# Mutating an antibody Fv against the flagellar protein FlgN

The target is the flagellar protein FlgN from Guyparkeria, possibly a single domain of it, and the binder is an antibody Fv. All structures and outcomes here come from computation rather than measurement.

Target sequence: MTDVSSIEASIEELDGLALSLDQIASRIEAGDQDETLSEMAEGLDQAEAQIAELVVEAESRQQLGDPRLVALKSDWLNRFERFFGLVERARRQLNGEAELRLSRHRASDAYLKNQVS

Starting design: VH: DVQLQESGPSLVKPSQTLSLTCSVTGDSITSNSWSWIRKFPGNRLEYMGYVFSSGRTYYNPSLKSRISITRDTSKNQYYLDLNSVTTEDTATYYCANRSAQYWGQGTLVTVSA VL: DIVLTQSPATLSVTPGNSVSLSCRASQSVGRFLHWYQQKSHESPRLLIKFASTLASGIPSRFSGSGSGTDFTLSINSVETEDFGMYFCQQSPFPPRTFGGGTKLEIK

Predicted structure:
């Protein structure tokens, strides 16, 4: 029989994930983008899944009112807002750069086509 | 590529147990969380419950005394059992993964004498 | 339970025009709000996750916005393939719930 009288281990796992996402966020802010955006998106999906399971666990143990769970839910609502905002802004910047490259590519193609061989 | 397919009876009599199977291909049943969702006549969707990758289950309180969701890892399948059905349980039943990006085709189950 | 109220119940639109669909939550769900499309005789299809993130394979004419209790799904230049039902859904706070849906139909 496993002693599962506490949600503390699940809370600690989510705290660890939050630290990992903070590190990924710092890399995105520093301009390191393509794979770090994917890492952030995957981490946010994982966090949502772990929060869902933690809430179910807490309900089964009659711990929905535990102050640690209440604080965790509030903290993660704020994190989701911040991290998704960061990802959306970074993705818009990448799209803008891609449009610039396509414009330069189209101009380069026009130049090459106009050259007499 | 993840695919889900519901199977089971299309007609069940009142007071009987409705039993459905979801067969999953392209993913291991233990690598994800899996759900049952139903759509009533009139387009109302109800989230019935799910089984987490850990094996822990959640059931909608409206169904808690009547519902069971189980899985068989050797067959890569998960199951819905809904006891003591009434005509109000007539609906299209879907299996889906937790993120609900992958859905089965749905199976209409009619509860009728 | 968190109740999701969608409006309008039915929205008639001529193809090429743009529309917005509303979903209001009875309590804050932060960004834990997702949008689904269901066409006749098909299974639901995820369009938007976490309020504004476009799901894989979904055309860019779809977009989502909002946080907390008020959410909007926007379709820029509606195409004939877009007609059908649209549902919002909150997670992960159990029980997970769906909105009542908005029917998008041809005008």

Heavy-chain residues carry the prefix H: and light-chain residues L:, while target residues have none. Numbering is sequential along each chain.

The starting design sits on a helical surface that mixes acidic and hydrophobic side chains. Target E48 forms salt bridges with H:R98 and L:R96 and a hydrogen bond with L:S91, while nearby D45 pairs with L:K49. On one side, CDR-H2 covers A52, E53, V56 and E57. On the other, CDR-L1 and CDR-L2 rest against L77, F80, E81 and F84. Each trial mutates the current lead, the best design so far, and is compared with it.

## Trial 1: H:R56N and L:F50M

Together, H:R56N and L:F50M give a predicted loss. In the lead, H:R56 of CDR-H2 lies along V56 and E57, close to the like charge of R61, and L:F50 of CDR-L2 touches E48, F80 and F84. The variant cannot be placed reliably. Asparagine shortens one side chain and methionine removes a ring from the other, so either could be responsible. Neither is kept.

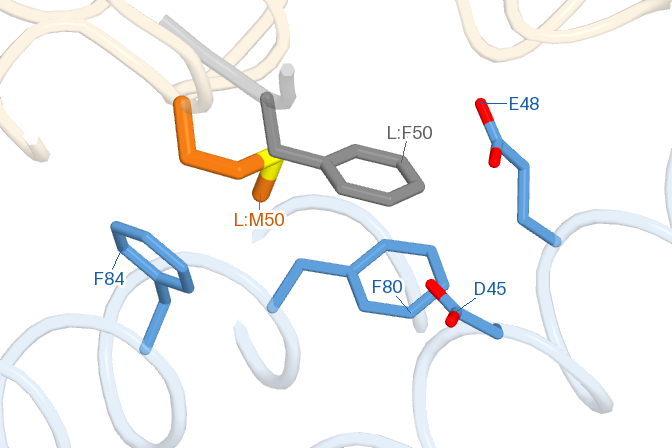
L:F50M near target D45, E48, F80 and F84, with the old side chain gray, the new one orange and the target blue. Here and below, any dashes link polar atoms that lie close in one sampled model; the text follows the consensus of the predictions, so the two can differ.

## Trial 2: L:R31K and L:P92K

L:R31K with L:P92K is predicted to be severely damaging. L:R31 in CDR-L1 rests on E81 and F84, and L:P92 in CDR-L3 fits against E48, I51 and A52. With two lysines, no dependable pose emerges. A long, charged chain may fit poorly in the compact proline's place, but the effects cannot be separated. The starting design remains the lead.

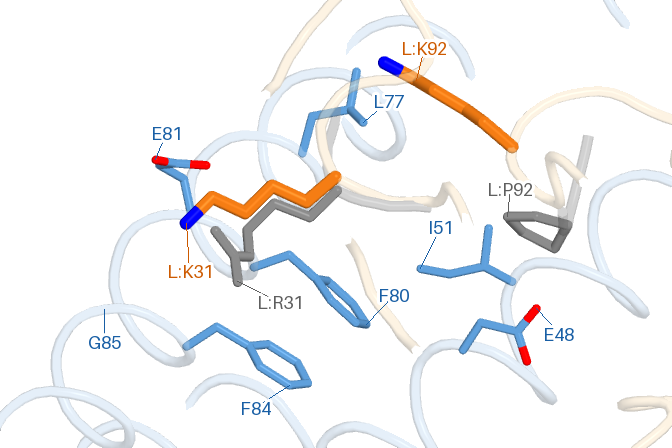
L:P92K and L:R31K laid onto the earlier pose, near target E48, I51, E81 and F84.

## Trial 3: L:F32I

L:F32I is computed to be strongly unfavorable. The original CDR-L1 ring lies against E48, L77 and F80, whereas the isoleucine variant has no trustworthy placement. Both residues are hydrophobic, which suggests that this spot needs the reach and flat face of a ring. L:F32 stays.

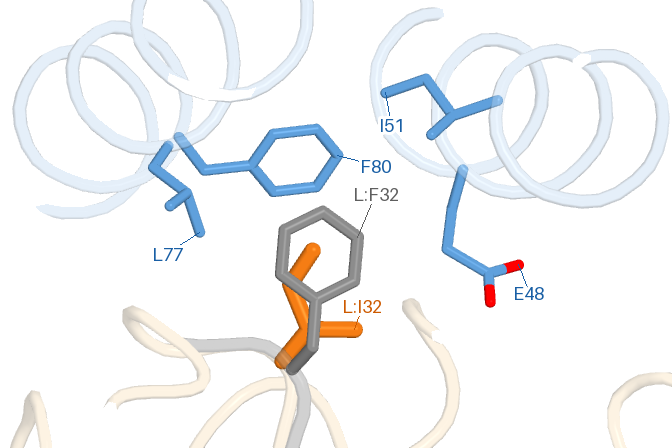
L:F32I laid onto the earlier pose, near target E48, I51, L77 and F80.

## Trial 4: L:S52K

L:S52K is predicted to be tolerated, with no clear change. The CDR-L2 serine only grazes E88. Lysine leans on it but forms no salt bridge, a reminder that neighboring opposite charges need not pair. The mutation is not adopted.

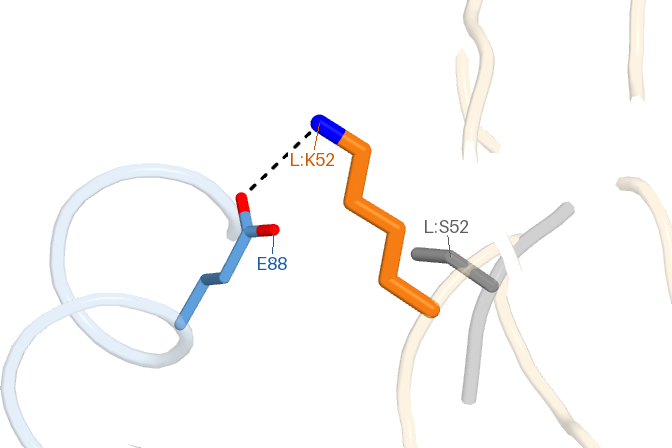
L:S52K beside target E88.

## Trial 5: L:G30I

L:G30I brings a predicted gain. The CDR-L1 glycine brushes L77, and the isoleucine makes similarly light contact with F84, but the whole pose shifts. H:R56 gains a salt bridge to E57, L:F32 trades L77 for F84, and L:F50 reaches A41. Meanwhile H:Y58 leaves V56 and L:R31 leaves E81. The benefit probably comes from this reseating more than from the isoleucine's own contact. This variant becomes the current lead.

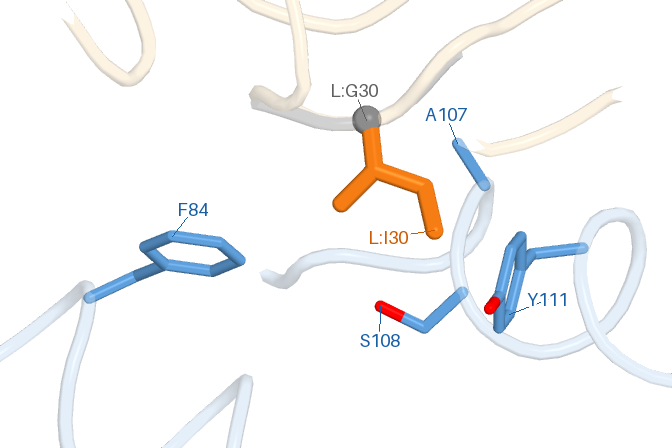
L:G30I with the old binder laid onto the new pose, near target F84, A107, S108 and Y111.

## Trial 6: L:I30D

L:I30D produces a large predicted loss. The light touch on F84 gives way to a complex too uncertain to interpret. Aspartate plausibly suits neither that nonpolar ring nor the acidic surface around it. The lead keeps L:I30.

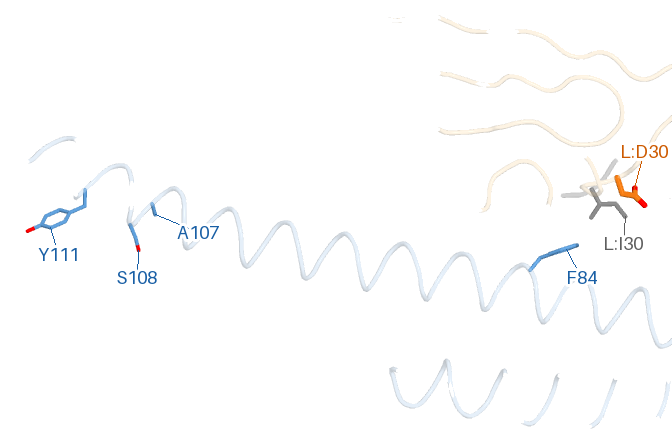
L:I30D near target F84, A107, S108 and Y111.

## Trial 7: H:F52L, L:S28T and L:S91M

Combining H:F52L, L:S28T and L:S91M is predicted to be highly damaging. In the lead, H:F52 of CDR-H2 covers A52, E53 and V56, L:S28 of CDR-L1 has no lasting target contact, and L:S91 of CDR-L3 skims E48. The variant finds no reliable pose. Losing the ring or crowding E48 with methionine could each be costly. All three mutations are dropped.

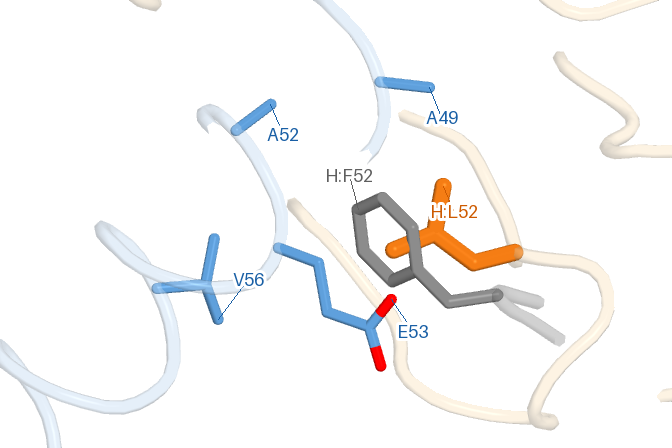
H:F52L near target A49, A52, E53 and V56.

## Trial 8: L:P95L

L:P95L is computed to be favorable. Neither proline nor leucine at this CDR-L3 position touches the target consistently. Elsewhere, H:Y58 regains V56 and H:R98 loses A49. Removing proline's backbone constraint may let the loop settle differently, but the contacts do not explain the result. L:L95 joins the lead.

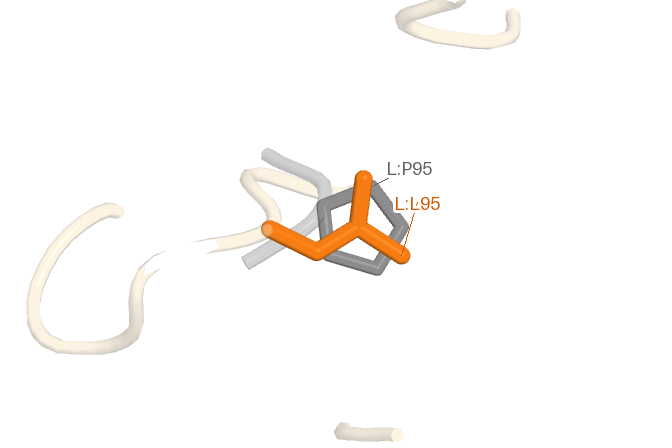
L:P95L, with no target residue close enough to be drawn.

## Trial 9: L:F50G

L:F50G leads to a predicted loss. In the current pose, the ring spans A41, L44, D45 and F84, bridging two helical stretches. Glycine retains only a faint touch on F84, and L:I30 slips from F84 to E81. Removing the side chain likely leaves a hydrophobic patch uncovered, so L:F50 is retained.

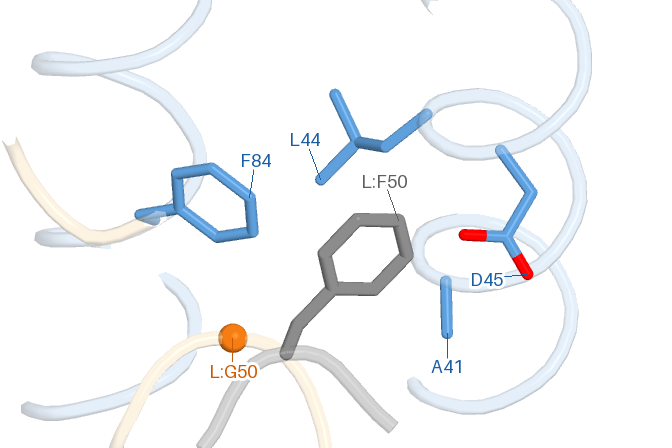
L:F50G near target A41, L44, D45 and F84.

## Trial 10: L:R31T

L:R31T is computed to be very unfavorable. In the lead, the arginine lies on F84 and forms a salt bridge with E88. Threonine holds neither contact, and neighboring L:I30 also loses F84. This short, branched side chain seems to loosen the loop's hold on the helix, though the lost packing and the lost charge cannot be weighed separately. The lead is unchanged.

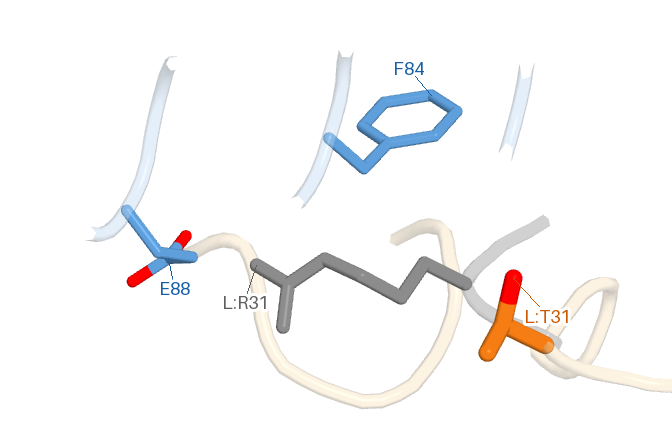
L:R31T beside target F84 and E88.

## Trial 11: H:Y58W and L:V29I

H:Y58W paired with L:V29I is predicted to be advantageous. The CDR-H2 tryptophan rests on V56 just as tyrosine does, and position L:29 in CDR-L1 has no persistent target contact before or after. A broader ring might cover the valine better, or isoleucine might support its loop, but the contacts leave the cause open. Both are carried forward.

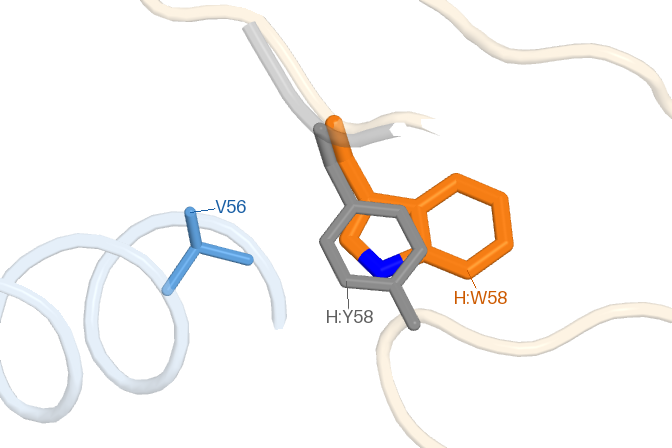
H:Y58W beside target V56.

## Trial 12: H:R98Y, L:R31N and L:S52W

H:R98Y, L:R31N and L:S52W together yield a predicted gain. In CDR-H3, tyrosine replaces the salt bridge to E48 with a hydrogen bond and packs against E48 and A49. L:N31 gives up the bridge to E88 but, unlike threonine, stays on F84. L:S52, which in the lead hydrogen-bonds to E88 and touches R91, becomes a tryptophan lying across E88, R91 and R92, whose long side chains offer surface for a ring.

Elsewhere, H:S53 and H:S54 gain hydrogen bonds to E53 and L:T53 reaches L37, while L:F93 loses I51 and L:P94 loses V56. Broader packing may offset the two lost salt bridges, although no single mutation can be credited. All three enter the lead.

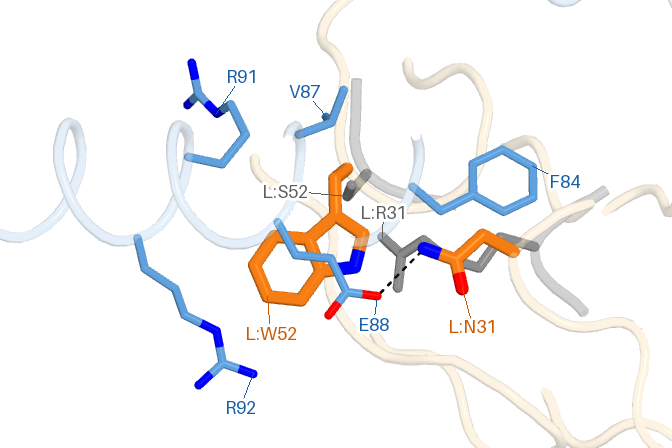
L:S52W and L:R31N near target F84, V87, E88, R91 and R92.

## Trial 13: H:F52K

For H:F52K, the predicted loss is large. Lysine hydrogen-bonds to the backbone of A49 and still touches E53, but abandons A52 and V56. H:S54 loses its backbone hydrogen bond to E53, H:R56 comes off V56, and L:K49 leaves A41. New contacts from L:F32 and L:F93 around E48 do not compensate. Despite the acids nearby, this spot appears to need nonpolar cover, and the phenylalanine stays.

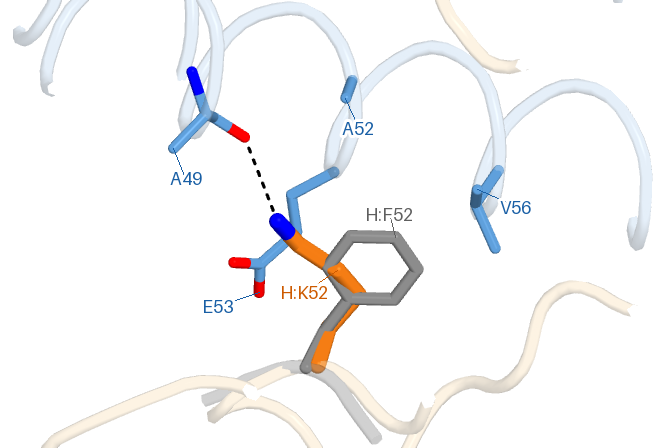
H:F52K near target A49, A52, E53 and V56.

## Trial 14: H:R56K and L:P92N

H:R56K with L:P92N is computed to be roughly neutral. Lysine preserves the packing on V56 and E57 but loses the salt bridge to E57 and the hydrogen bond to S60. The close approach to positively charged R61 also disappears, which may balance those losses. L:N92 gives up proline's slight contact with E48, and L:F93 loses its backbone hydrogen bond there. Neither mutation is taken up.

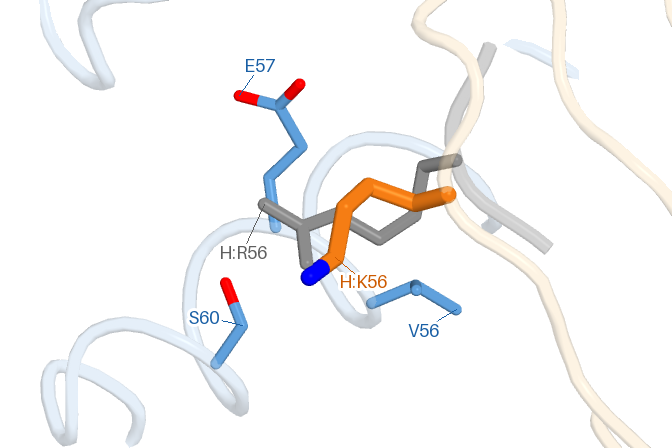
H:R56K near target V56, E57 and S60.

## Trial 15: H:F52N

H:F52N is predicted to be badly damaging. Asparagine touches only E53, letting go of A52 and V56. H:S54 loses its hydrogen bonds to E53 and H:R56 leaves V56, while L:F32 and L:F93 again pick up E48. Since a neutral polar residue fares poorly just as lysine does, the missing ring is the likely common cause. The lead retains H:F52.

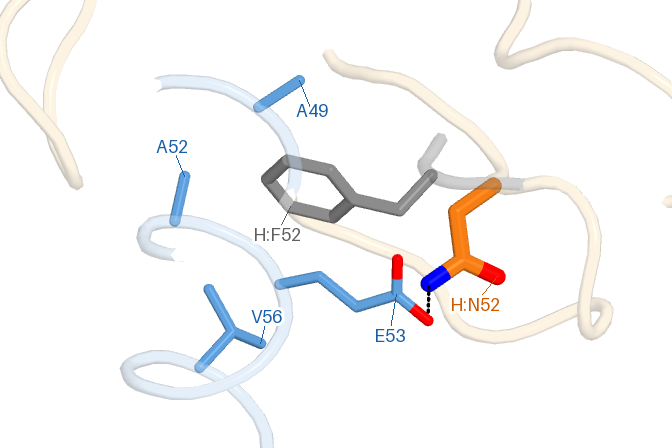
H:F52N near target A49, A52, E53 and V56.

## Trial 16: L:K49L and L:R96L

The pair L:K49L and L:R96L is computed to be unfavorable. Leucine at framework position L:49 keeps the contact with A41 but cannot pair with D45. In CDR-L3, L:L96 loses the salt bridge to E48 and falls out of steady contact. H:S99 and L:S91 supply new hydrogen bonds to these acids, but H:Y98 and L:F93 lose theirs to E48. Neutral donors seem an incomplete substitute for positive charge, though either mutation could dominate. Both are discarded.

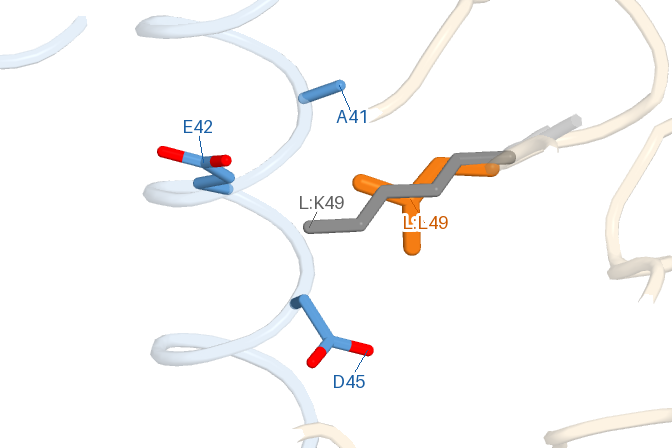
L:K49L near target A41, E42 and D45.

## The resulting design

The best design is the lead from trial 12, carrying H:Y58W, H:R98Y, L:V29I, L:G30I, L:R31N, L:S52W and L:P95L. It shows a large predicted gain over the start, and its interface is modelled with confidence.

Final design: VH: DVQLQESGPSLVKPSQTLSLTCSVTGDSITSNSWSWIRKFPGNRLEYMGYVFSSGRTWYNPSLKSRISITRDTSKNQYYLDLNSVTTEDTATYYCANYSAQYWGQGTLVTVSA VL: DIVLTQSPATLSVTPGNSVSLSCRASQSIINFLHWYQQKSHESPRLLIKFAWTLASGIPSRFSGSGSGTDFTLSINSVETEDFGMYFCQQSPFPLRTFGGGTKLEIK

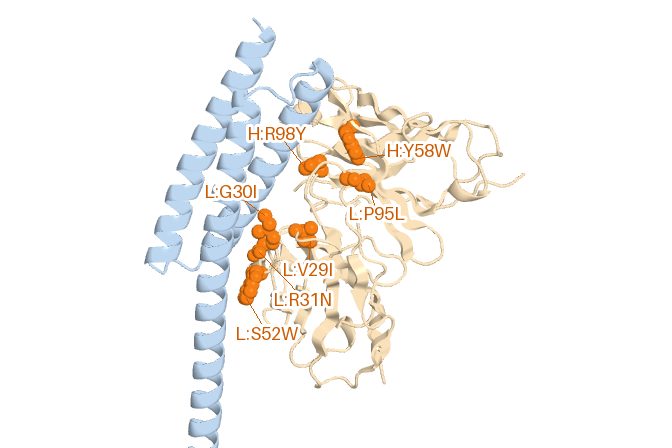
The whole final complex, with the target pale blue, the binder pale orange and side chains that differ from the start as orange spheres.

## What this target wants from a binder

The predictions favor aromatic cover on the nonpolar patches: H:F52 over A52 and V56, L:F32 against F80 and F84, and L:F50 across A41, L44 and F84. Beside them, they favor a hydrophobic L:I30 and a residue at L:31 that stays on F84. H:W58, H:Y98 and L:W52 fit the aromatic theme, but each arrives with other mutations, so its own value is uncertain.

Target D45 and E48 appear to want positive partners, supplied by L:K49 and L:R96, which are tested only together. E53 takes hydrogen bonds from H:S53 and H:S54, and a long basic side chain at H:56 suits V56 and E57.

The predictions disfavor aspartate at L:30, threonine at L:31, isoleucine at L:32, glycine at L:50, and lysine or asparagine at H:52. Acidic as this surface is, they do not favor adding positive charge at the expense of a well-seated ring.